Interviewer: The surface to cover is a mostly helical face of a bacterial HTH hxlR-type domain-containing protein, and the binder is a nanobody.

The target sequence: MLDQVGDKWSMLILIALAAGPRRFSALARLLPDISKRMLTQTLRGLERDGFVEREVFATKPPSVEYRLSDLGSTLLDPLAQLVRWAERSHPAIRSAQTRFDAAGG

The starting nanobody: EVKLVESGGGLVQPGGSLRLSCAASGFSIEVYNMGWYRQTPGKQRDLVADIDFNDNTKYGDSVKGRFTISRDNTKNTVYLQMNSLKPEDTAVYYCARRLTTTSRERHYWGQGTQVTVSS

The predicted pose of the binder on its target:
Amino acid sequence: MLDQVGDKWSMLILIALAAGPRRFSALARLLPDISKRMLTQTLRGLERDGFVEREVFATKPPSVEYRLSDLGSTLLDPLAQLVRWAERSHPAIRSAQTRFDAAGG
Amino acid sequence: EVKLVESGGGLVQPGGSLRLSCAASGFSIEVYNMGWYRQTPGKQRDLVADIDFNDNTKYGDSVKGRFTISRDNTKNTVYLQMNSLKPEDTAVYYCARRLTTTSRERHYWGQGTQVTVSS
Repeated sequence: MLDQVGDKWSMLILIALAAGPRRFSALARLLPDISKRMLTQTLRGLERDGFVEREVFATKPPSVEYRLSDLGSTLLDPLAQLVRWAERSHPAIRSAQTRFDAAGG
Repeated sequence: EVKLVESGGGLVQPGGSLRLSCAASGFSIEVYNMGWYRQTPGKQRDLVADIDFNDNTKYGDSVKGRFTISRDNTKNTVYLQMNSLKPEDTAVYYCARRLTTTSRERHYWGQGTQVTVSS
């Protein structure tokens, strides 16, 4: 469970779905750095854990949407606190990276 | 506790400008869809502007090109810059946090701020 919710892509997908249902292609456009393989794997894990639901619509051709579940929505505030921490800590993290890189790693 | 406090409303002449602010507490705005809505007496609240976690914006047709939504995540505040105001922009303006799940779409609303455009 922590491996799934602690994953960068899981966090970003949950945030993106808070705005409403999205097709796979819309998620890929919102998250341009994720590979399609990783997006598929991450969505499957989120669905398995009950944070995201997959819905197939009887259209021509059939369309698929991913939606944030009520359970999944309970993660948004914890994730927001982590995002805020990362934003506040970014200068200190960059300084540490610079020192590490200067020392030859 | 989730709280949204709007400010910046008032009386302005046609063609004038106002900047609305929405200070949020009890949650971080950066992971939610935030928006401005407006309501005249006896009518439903209409979307004015919406901003998502990636700063993608959406506007109601009657305000496009005149209004700009923005946010400052470090101040946990959402803004609405309103230019070229018209009498038909007179309304109570509400800040909202929007969340959509499999079971429902929910808005958390502020108390509203009155904007009056009078010739």

How should I read your answers?

Designer: Every structure and every verdict on binding is a computed prediction, not a measurement. Numbering runs sequentially along each chain, with no antibody scheme. Swaps are always in the binder, and each variant is compared with the baseline, the best design so far.

Interviewer: What verdict would you give F53I?

Designer: Unfavourable; predicted binding goes down. Phe53 in CDR2 rests against the target's helical Ile15 and Ala16, and with isoleucine no reliable binding pose emerges. Both side chains are hydrophobic, so the ring's reach or flat shape probably matters.

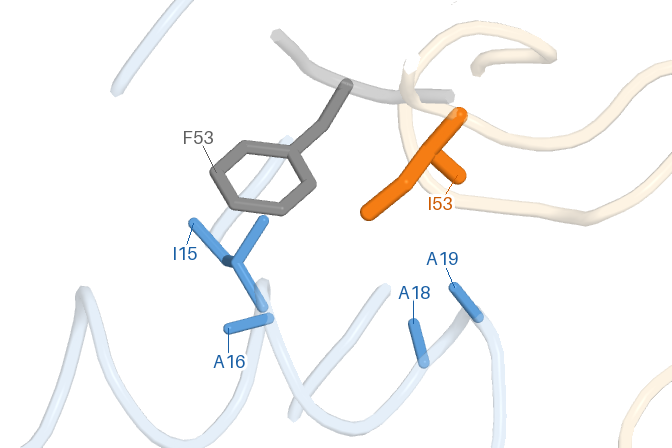
F53I near target Ile15 and Ala16, with the old side chain gray, the new one orange and target residues blue. Each close-up shows one of several predicted models, with close polar atoms joined by dashes; only those that persist from model to model count as bonds in the text.

Interviewer: Does T100W improve binding, or is it a liability?

Designer: It's a predicted liability. Thr100 in CDR3 lies against target Gly20, its backbone hydrogen-bonded to that of target Ala18. The variant cannot be placed with confidence, perhaps because tryptophan is too bulky where the chains run so close.

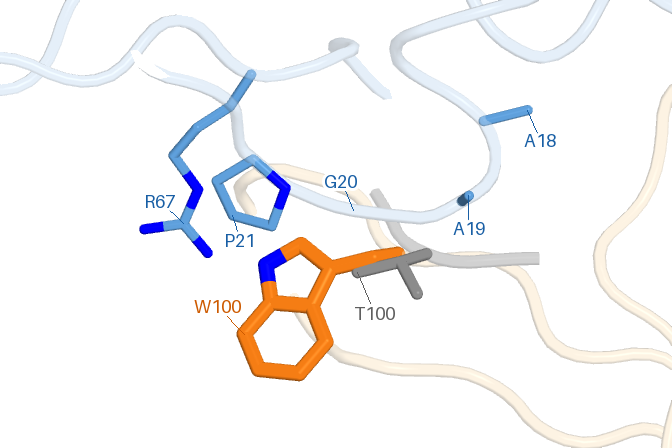
T100W beside target Ala18, Ala19 and Gly20.

Interviewer: What would you expect from E30H+T101V+T102I?

Designer: Expect weaker binding, likely. In the baseline, CDR1's Glu30 sits near the target's like-charged Glu87. Binder Thr101 hydrogen-bonds to target Asp70, while binder Thr102 meets target Glu53, Arg67 and Ser69. Valine and isoleucine keep threonine's branching but lack its hydroxyl, which may suit this polar patch poorly. The new pose is uncertain, though, and no swap can be blamed alone.

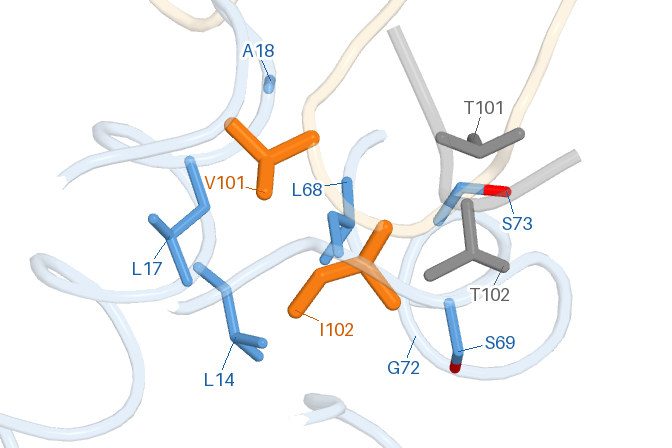
T101V and T102I laid onto the earlier pose, near target Leu68, Ser69 and Ser73.

Interviewer: Is binding better after V31L, or not?

Designer: It's predicted to be worse. Val31 in CDR1 nestles between the target's helical Ile15 and Ala80. Leucine adds just one carbon and moves the branch outward, yet leaves no dependable pose, which suggests a tight fit.

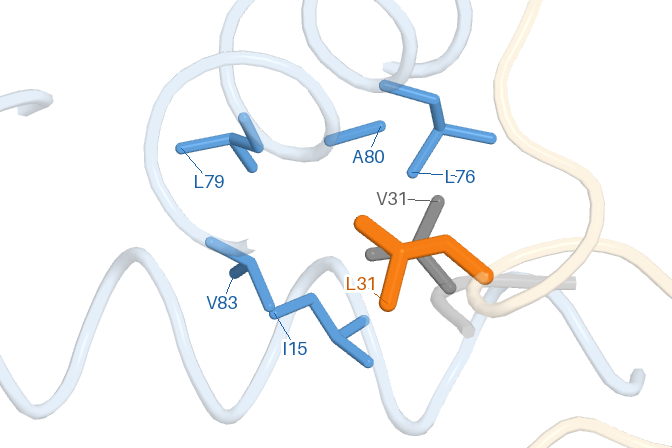
V31L among target Ile15, Leu76 and Ala80.

Interviewer: Does L99P+T100G+S103H make this a better binder?

Designer: No, a worse one, as modelled. In CDR3, Leu99 touches target Ala18 and Ser73, Thr100 pairs with the target's backbone, and Ser103 hydrogen-bonds to target Asp70. The variant's placement is unresolved. Proline restricts a backbone, glycine loosens it and histidine needs more room than serine, so any of them could disturb the loop.

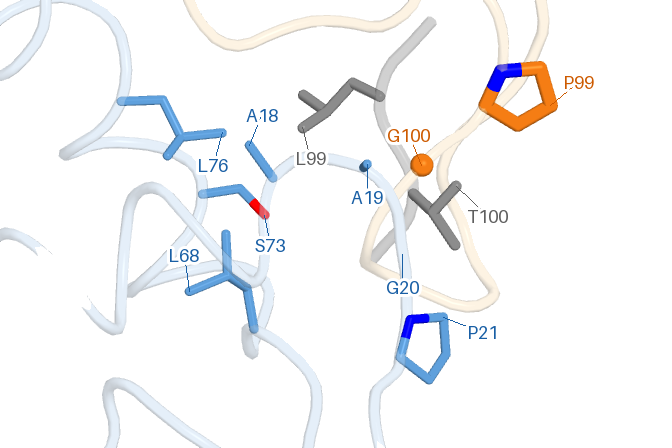
L99P and T100G near target Ala18, Gly20 and Ser73.

Interviewer: Is binding impaired by Y32I?

Designer: Yes, impaired in the prediction. Tyr32 in CDR1 lies along target Leu76 and Asp77 and hydrogen-bonds to the latter. Isoleucine has neither ring nor hydroxyl and yields no convincing pose; presumably it covers this stretch of helix less well.

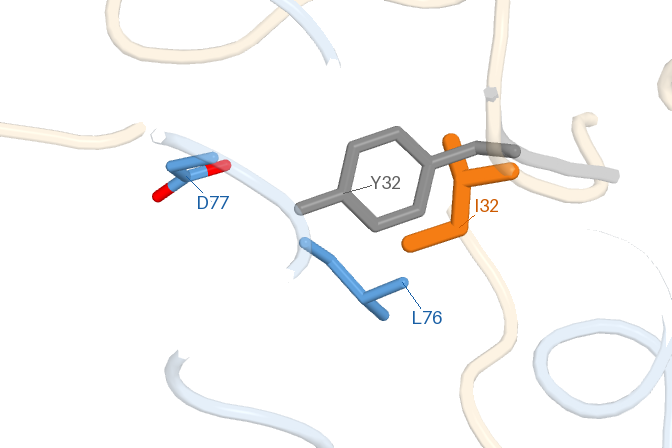
Y32I beside target Leu76 and Asp77.

Interviewer: What's your verdict on N33F?

Designer: Unfavourable; computed binding goes down. Asn33 in CDR1 sits against the target's small Ala19. With phenylalanine the docking becomes doubtful, possibly because a rigid ring cannot fit there. The starting design is still the baseline.

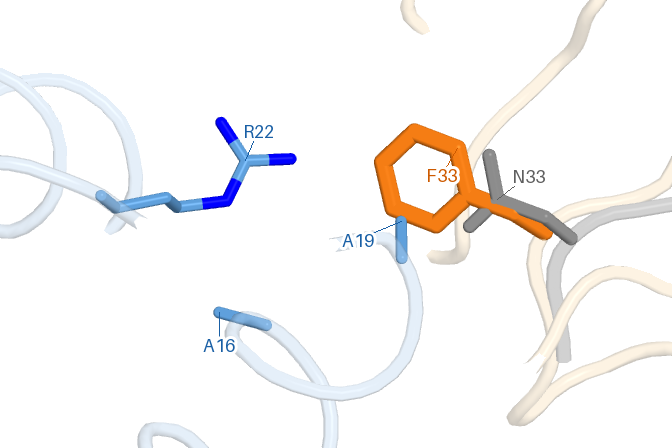
N33F near target Ala16, Ala19 and Arg22.

Interviewer: Is S28M+R98L+S103T an improvement or a liability?

Designer: It improves predicted binding. In CDR1, Ser28 only grazes target Ala80 and Arg84, whereas the longer, flexible methionine settles against both and against Gln81. In CDR3, Leu98 gives up arginine's hydrogen bond to the backbone of target Ala19 and makes little contact, but binder Thr100 picks up a bond to that backbone. Binder Thr103 keeps serine's bond to target Asp70 and fits against it more closely.

Wider coverage of the helix is a plausible explanation, though this variant cannot apportion the credit. All three swaps enter the baseline.

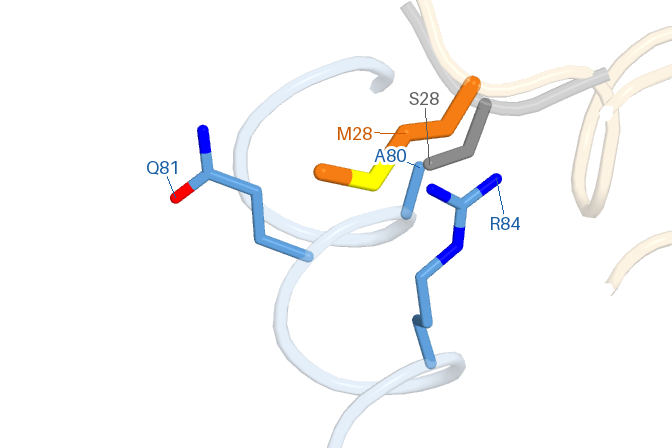
S28M beside target Ala80, Gln81 and Arg84.

Interviewer: What would you expect if N54F were applied?

Designer: Expect stronger binding, probably. Asn54 in CDR2 hydrogen-bonds to the backbone of target Leu30. Phenylalanine trades that for nonpolar contact with target Ala16 and the loop residues Leu30 and Leu31. Next door, binder Phe53 leaves target Ala16 and gains Leu12 and Val83, while binder Thr100 loses its bond to target Ala19. Burying hydrophobic surface seems to outweigh the lost bonds, and Phe54 is carried forward.

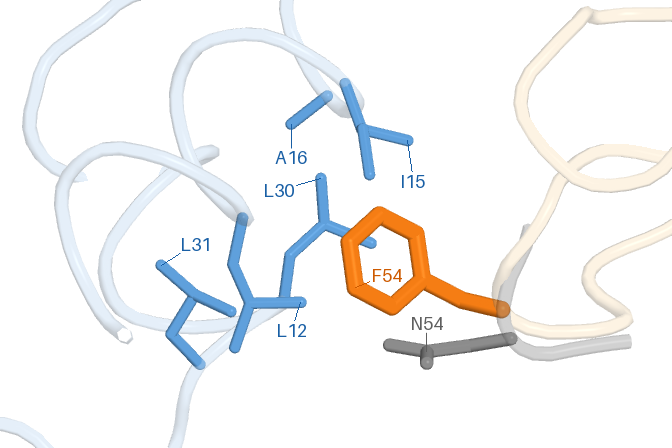
N54F among target Ala16, Leu30 and Leu31.

Interviewer: Is binding better after T103S?

Designer: Not better; it's predicted to be about unchanged. Going back to serine keeps the hydrogen bond to target Asp70 and sheds the extra packing, so threonine's methyl apparently adds little. The baseline retains Thr103.

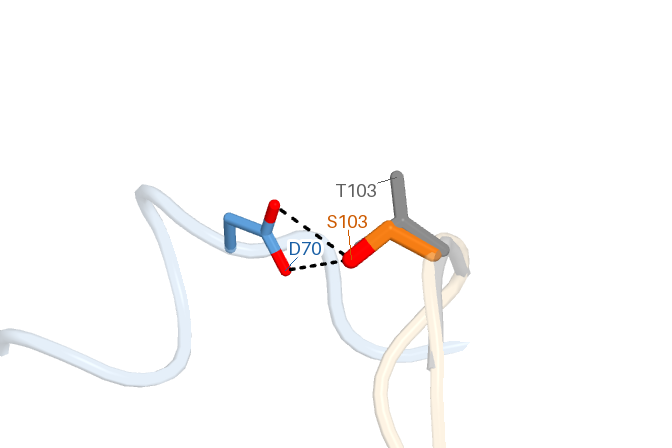
T103S beside target Asp70.

Interviewer: Does D52F+T100G+R106A make a better binder?

Designer: No, a far worse one by prediction, with no trustworthy pose. In the baseline, CDR2's Asp52 brushes target Arg22, while in CDR3 Thr100 bonds backbone to backbone with target Ala18 and Arg106 forms a salt bridge with target Asp70. Removing charges that complement the target could hurt, as could a floppier loop, but these effects aren't separable here.

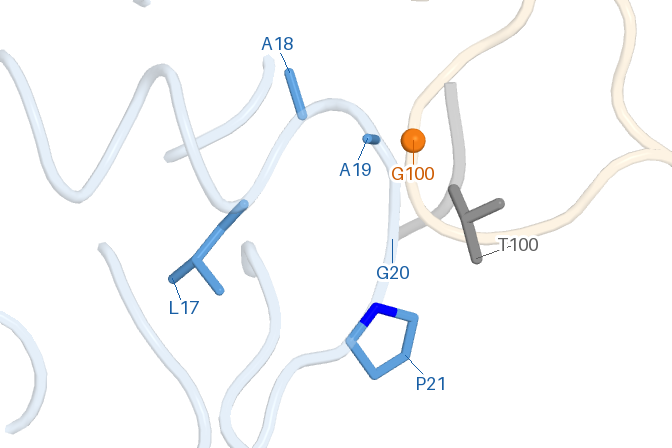
T100G near target Ala18, Ala19 and Gly20.

Interviewer: Is binding impaired by E30D+Y32F+F53Y?

Designer: No, modelled binding is roughly preserved. Binder Asp30 keeps the salt bridge that glutamate now makes with target Arg84. Binder Phe32 touches target Leu76 and Asp77 without tyrosine's hydrogen bond, and binder Tyr53 holds target Ile15 but lets go of Leu12 and Val83.

Elsewhere, binder Thr100 loses its backbone bond, while binder Asp52 and Arg97 gain salt bridges to target Arg22 and Asp77, respectively. The ring at binder position 32 may matter more than its hydroxyl, although gains could be masking losses. The baseline stays.

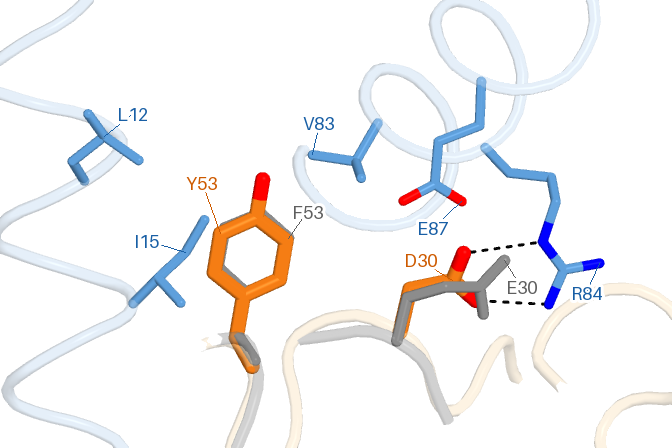
E30D and F53Y near target Ile15, Arg84 and Glu87.

Interviewer: What verdict would you give F53Y alone?

Designer: Neutral; predicted binding is about flat. Tyrosine keeps contact with target Leu12 and Ile15 but loses Val83, and binder Asp52 gains the bridge to target Arg22. Set beside the isoleucine result, this suggests that the site prefers an aromatic ring. Phe53 remains.

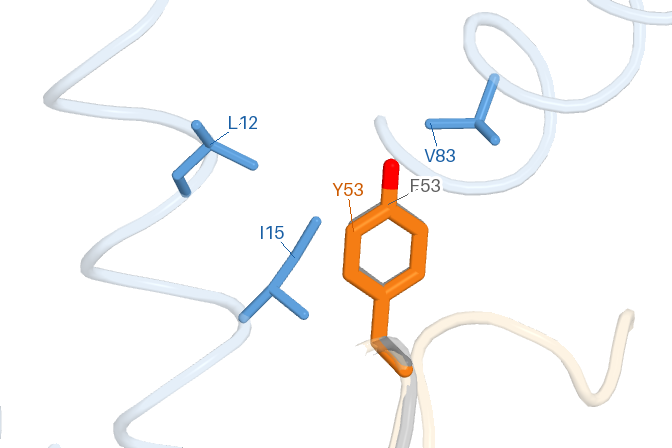
F53Y among target Leu12, Ile15 and Val83.

Interviewer: Does N33L improve binding, or is it a liability?

Designer: It improves computed binding and joins the baseline. Like asparagine, leucine rests on target Ala19. Binder Asp52 gains its bridge to target Arg22, while binder Phe53 loses target Leu12 and binder Thr100 loses its backbone bond to target Ala18.

Those contacts don't fully explain the gain, since the bridge also appears in neutral variants. Leucine may give alanine a nonpolar partner without phenylalanine's bulk, though those two swaps are made on different baselines.

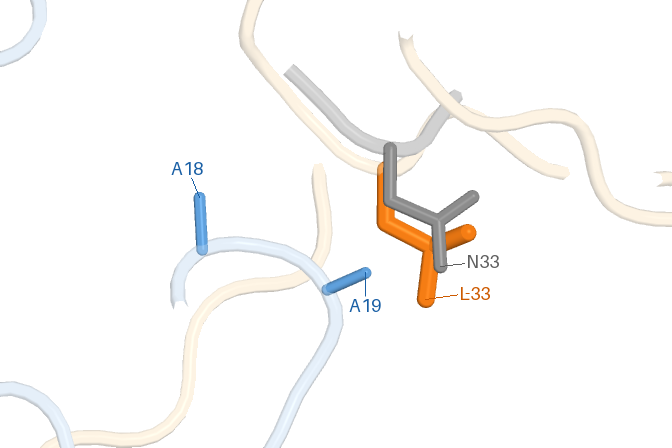
N33L beside target Ala18 and Ala19.

Interviewer: What would you expect from Y32I+F54M+T103D?

Designer: Expect much weaker binding. In the baseline, these positions engage the target at Leu76 and Asp77, the patch around Leu30, and Asp70, respectively. In the variant the pose shifts and none of the new residues keeps a consistent contact. The bridge to target Arg22 goes too. Losing both rings and bringing a negative charge toward target Asp70 could each contribute; only Y32I also appears alone, where it is unfavourable.

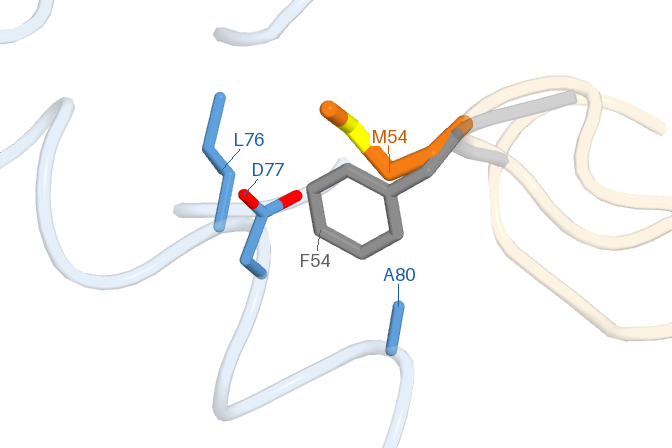
F54M with the old binder laid onto the new pose, showing target Leu76, Asp77 and Ala80.

Interviewer: Is binding better after F53L+L99A+R106A, or not?

Designer: It's predicted to be far worse. Binder Phe53 covers target Ile15 and Val83, binder Leu99 spans target Ala18 and Leu76, and binder Arg106 now only skims target Asp70. Shrinking all three leaves no credible pose. I suspect the loss of hydrophobic contact, without being able to single out a swap.

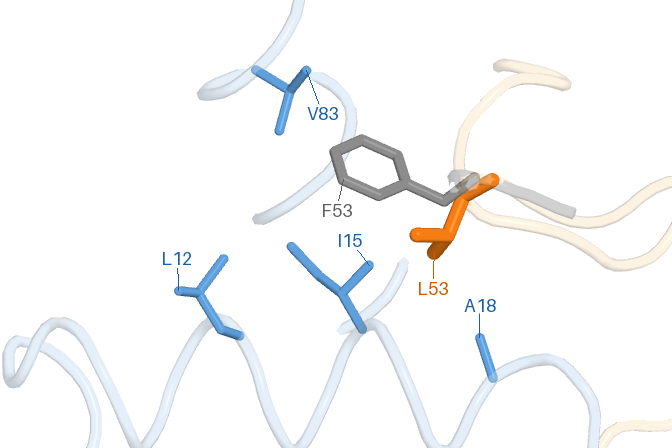
F53L near target Leu12, Ile15 and Val83.

Interviewer: Does V31K make this a better binder?

Designer: No, a far worse one in the prediction. Binder Val31 now sits among target Ile15, Leu76 and Ala80, all nonpolar. Lysine would push a long, charged side chain into that space, and the variant finds no secure placement. Together with the leucine result, this points to a site suited to something small and hydrophobic.

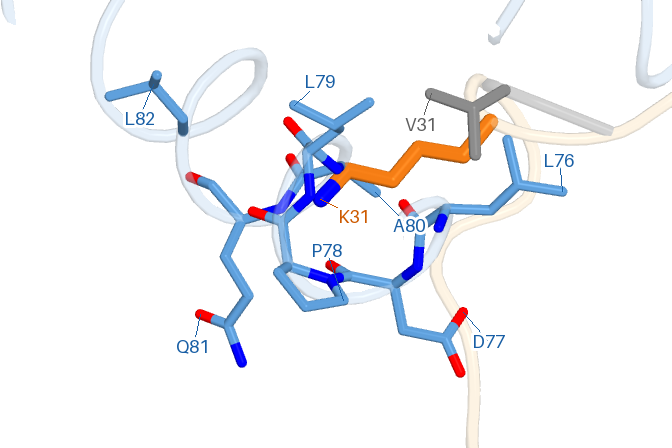
V31K laid onto the earlier pose, near target Leu76, Asp77 and Ala80.

Interviewer: Is binding impaired by T103S on the current baseline?

Designer: No, it's predicted to be essentially preserved. Serine again keeps the hydrogen bond to target Asp70 with less surrounding contact, so either small hydroxyl side chain seems adequate. Thr103 stays.

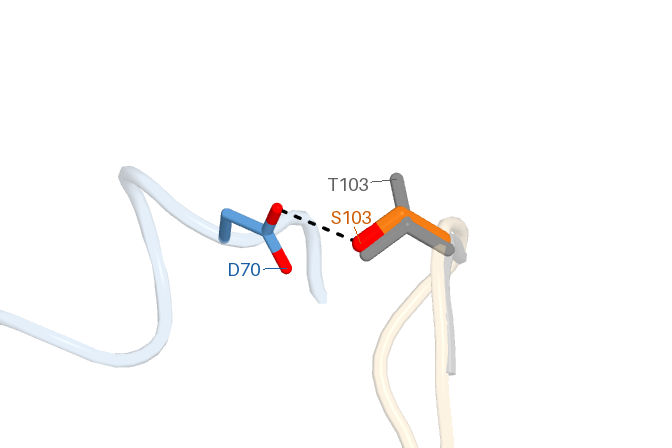
T103S next to target Asp70.

Interviewer: What verdict would you give K58N?

Designer: Strongly unfavourable; modelled binding drops sharply. Lys58 in CDR2 has no lasting contact with the target, while the variant adopts a different pose in which asparagine just reaches target Arg84. The contacts don't explain so large a loss. The baseline keeps lysine.

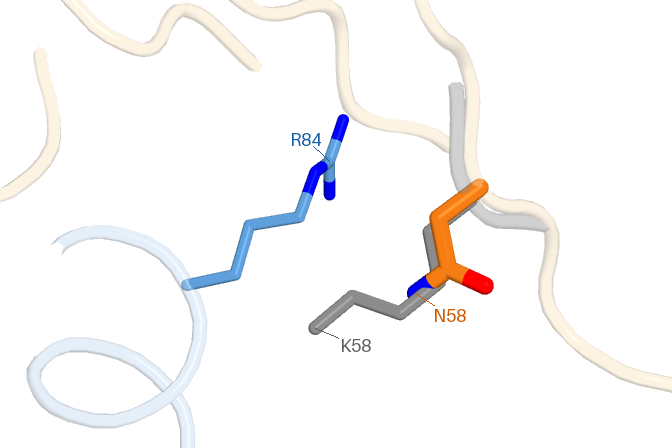
K58N with the old binder laid onto the new pose, showing target Arg84.

Interviewer: Which design comes out best overall?

Designer: The one carrying S28M+N33L+N54F+R98L+S103T. It is predicted to bind far better than the start, with a confidently modelled interface.

Its sequence: EVKLVESGGGLVQPGGSLRLSCAASGFMIEVYLMGWYRQTPGKQRDLVADIDFFDNTKYGDSVKGRFTISRDNTKNTVYLQMNSLKPEDTAVYYCARLLTTTTRERHYWGQGTQVTVSS

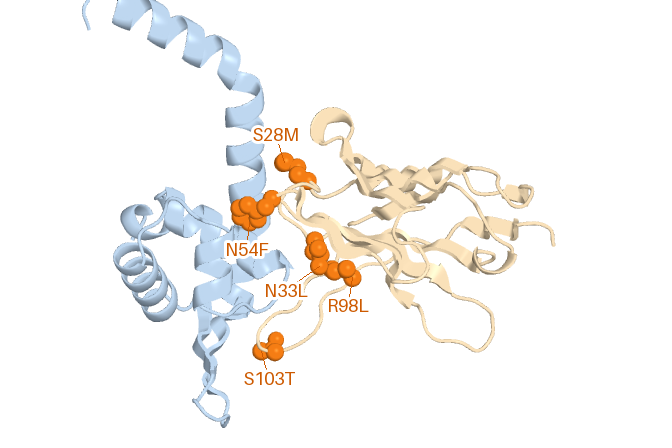
The whole final complex, with the target pale blue, the binder pale orange and side chains that differ from the start as orange spheres.

Interviewer: So what does this target want from a binder?

Designer: The predictions favor a closely fitted hydrophobic centre. In CDR1, that means compact Val31 among target Ile15, Leu76 and Ala80, an aromatic ring at position 32 over target Leu76 and Asp77, and medium-sized Leu33 on target Ala19. Binder Met28 extends the coverage toward target Arg84, though its own contribution is never isolated. In CDR2, they favor a ring at position 53 against target Ile15, and Phe54 against target Ala16, Leu30 and Leu31. CDR3 adds Leu99 across target Ala18 and Leu76.

Around that centre, the favored design matches polar groups. Binder Thr101 and a threonine or serine at position 103 hydrogen-bond to target Asp70, and binder Thr102 pairs with the backbone of target Leu68. Binder Glu30 and Asp52 form salt bridges with target Arg84 and Arg22, and the framework's Asn73 and Asn76 also hydrogen-bond to that Arg84.

In the binder, the predictions argue against leucine or lysine at 31, isoleucine in place of the rings at 32 and 53, bulky aromatics at 33 or 100 and, for unclear reasons, asparagine at 58. Stripping CDR3 of its hydroxyls, shrinking its side chains or loosening its backbone also looks risky, although that evidence comes only from combined swaps.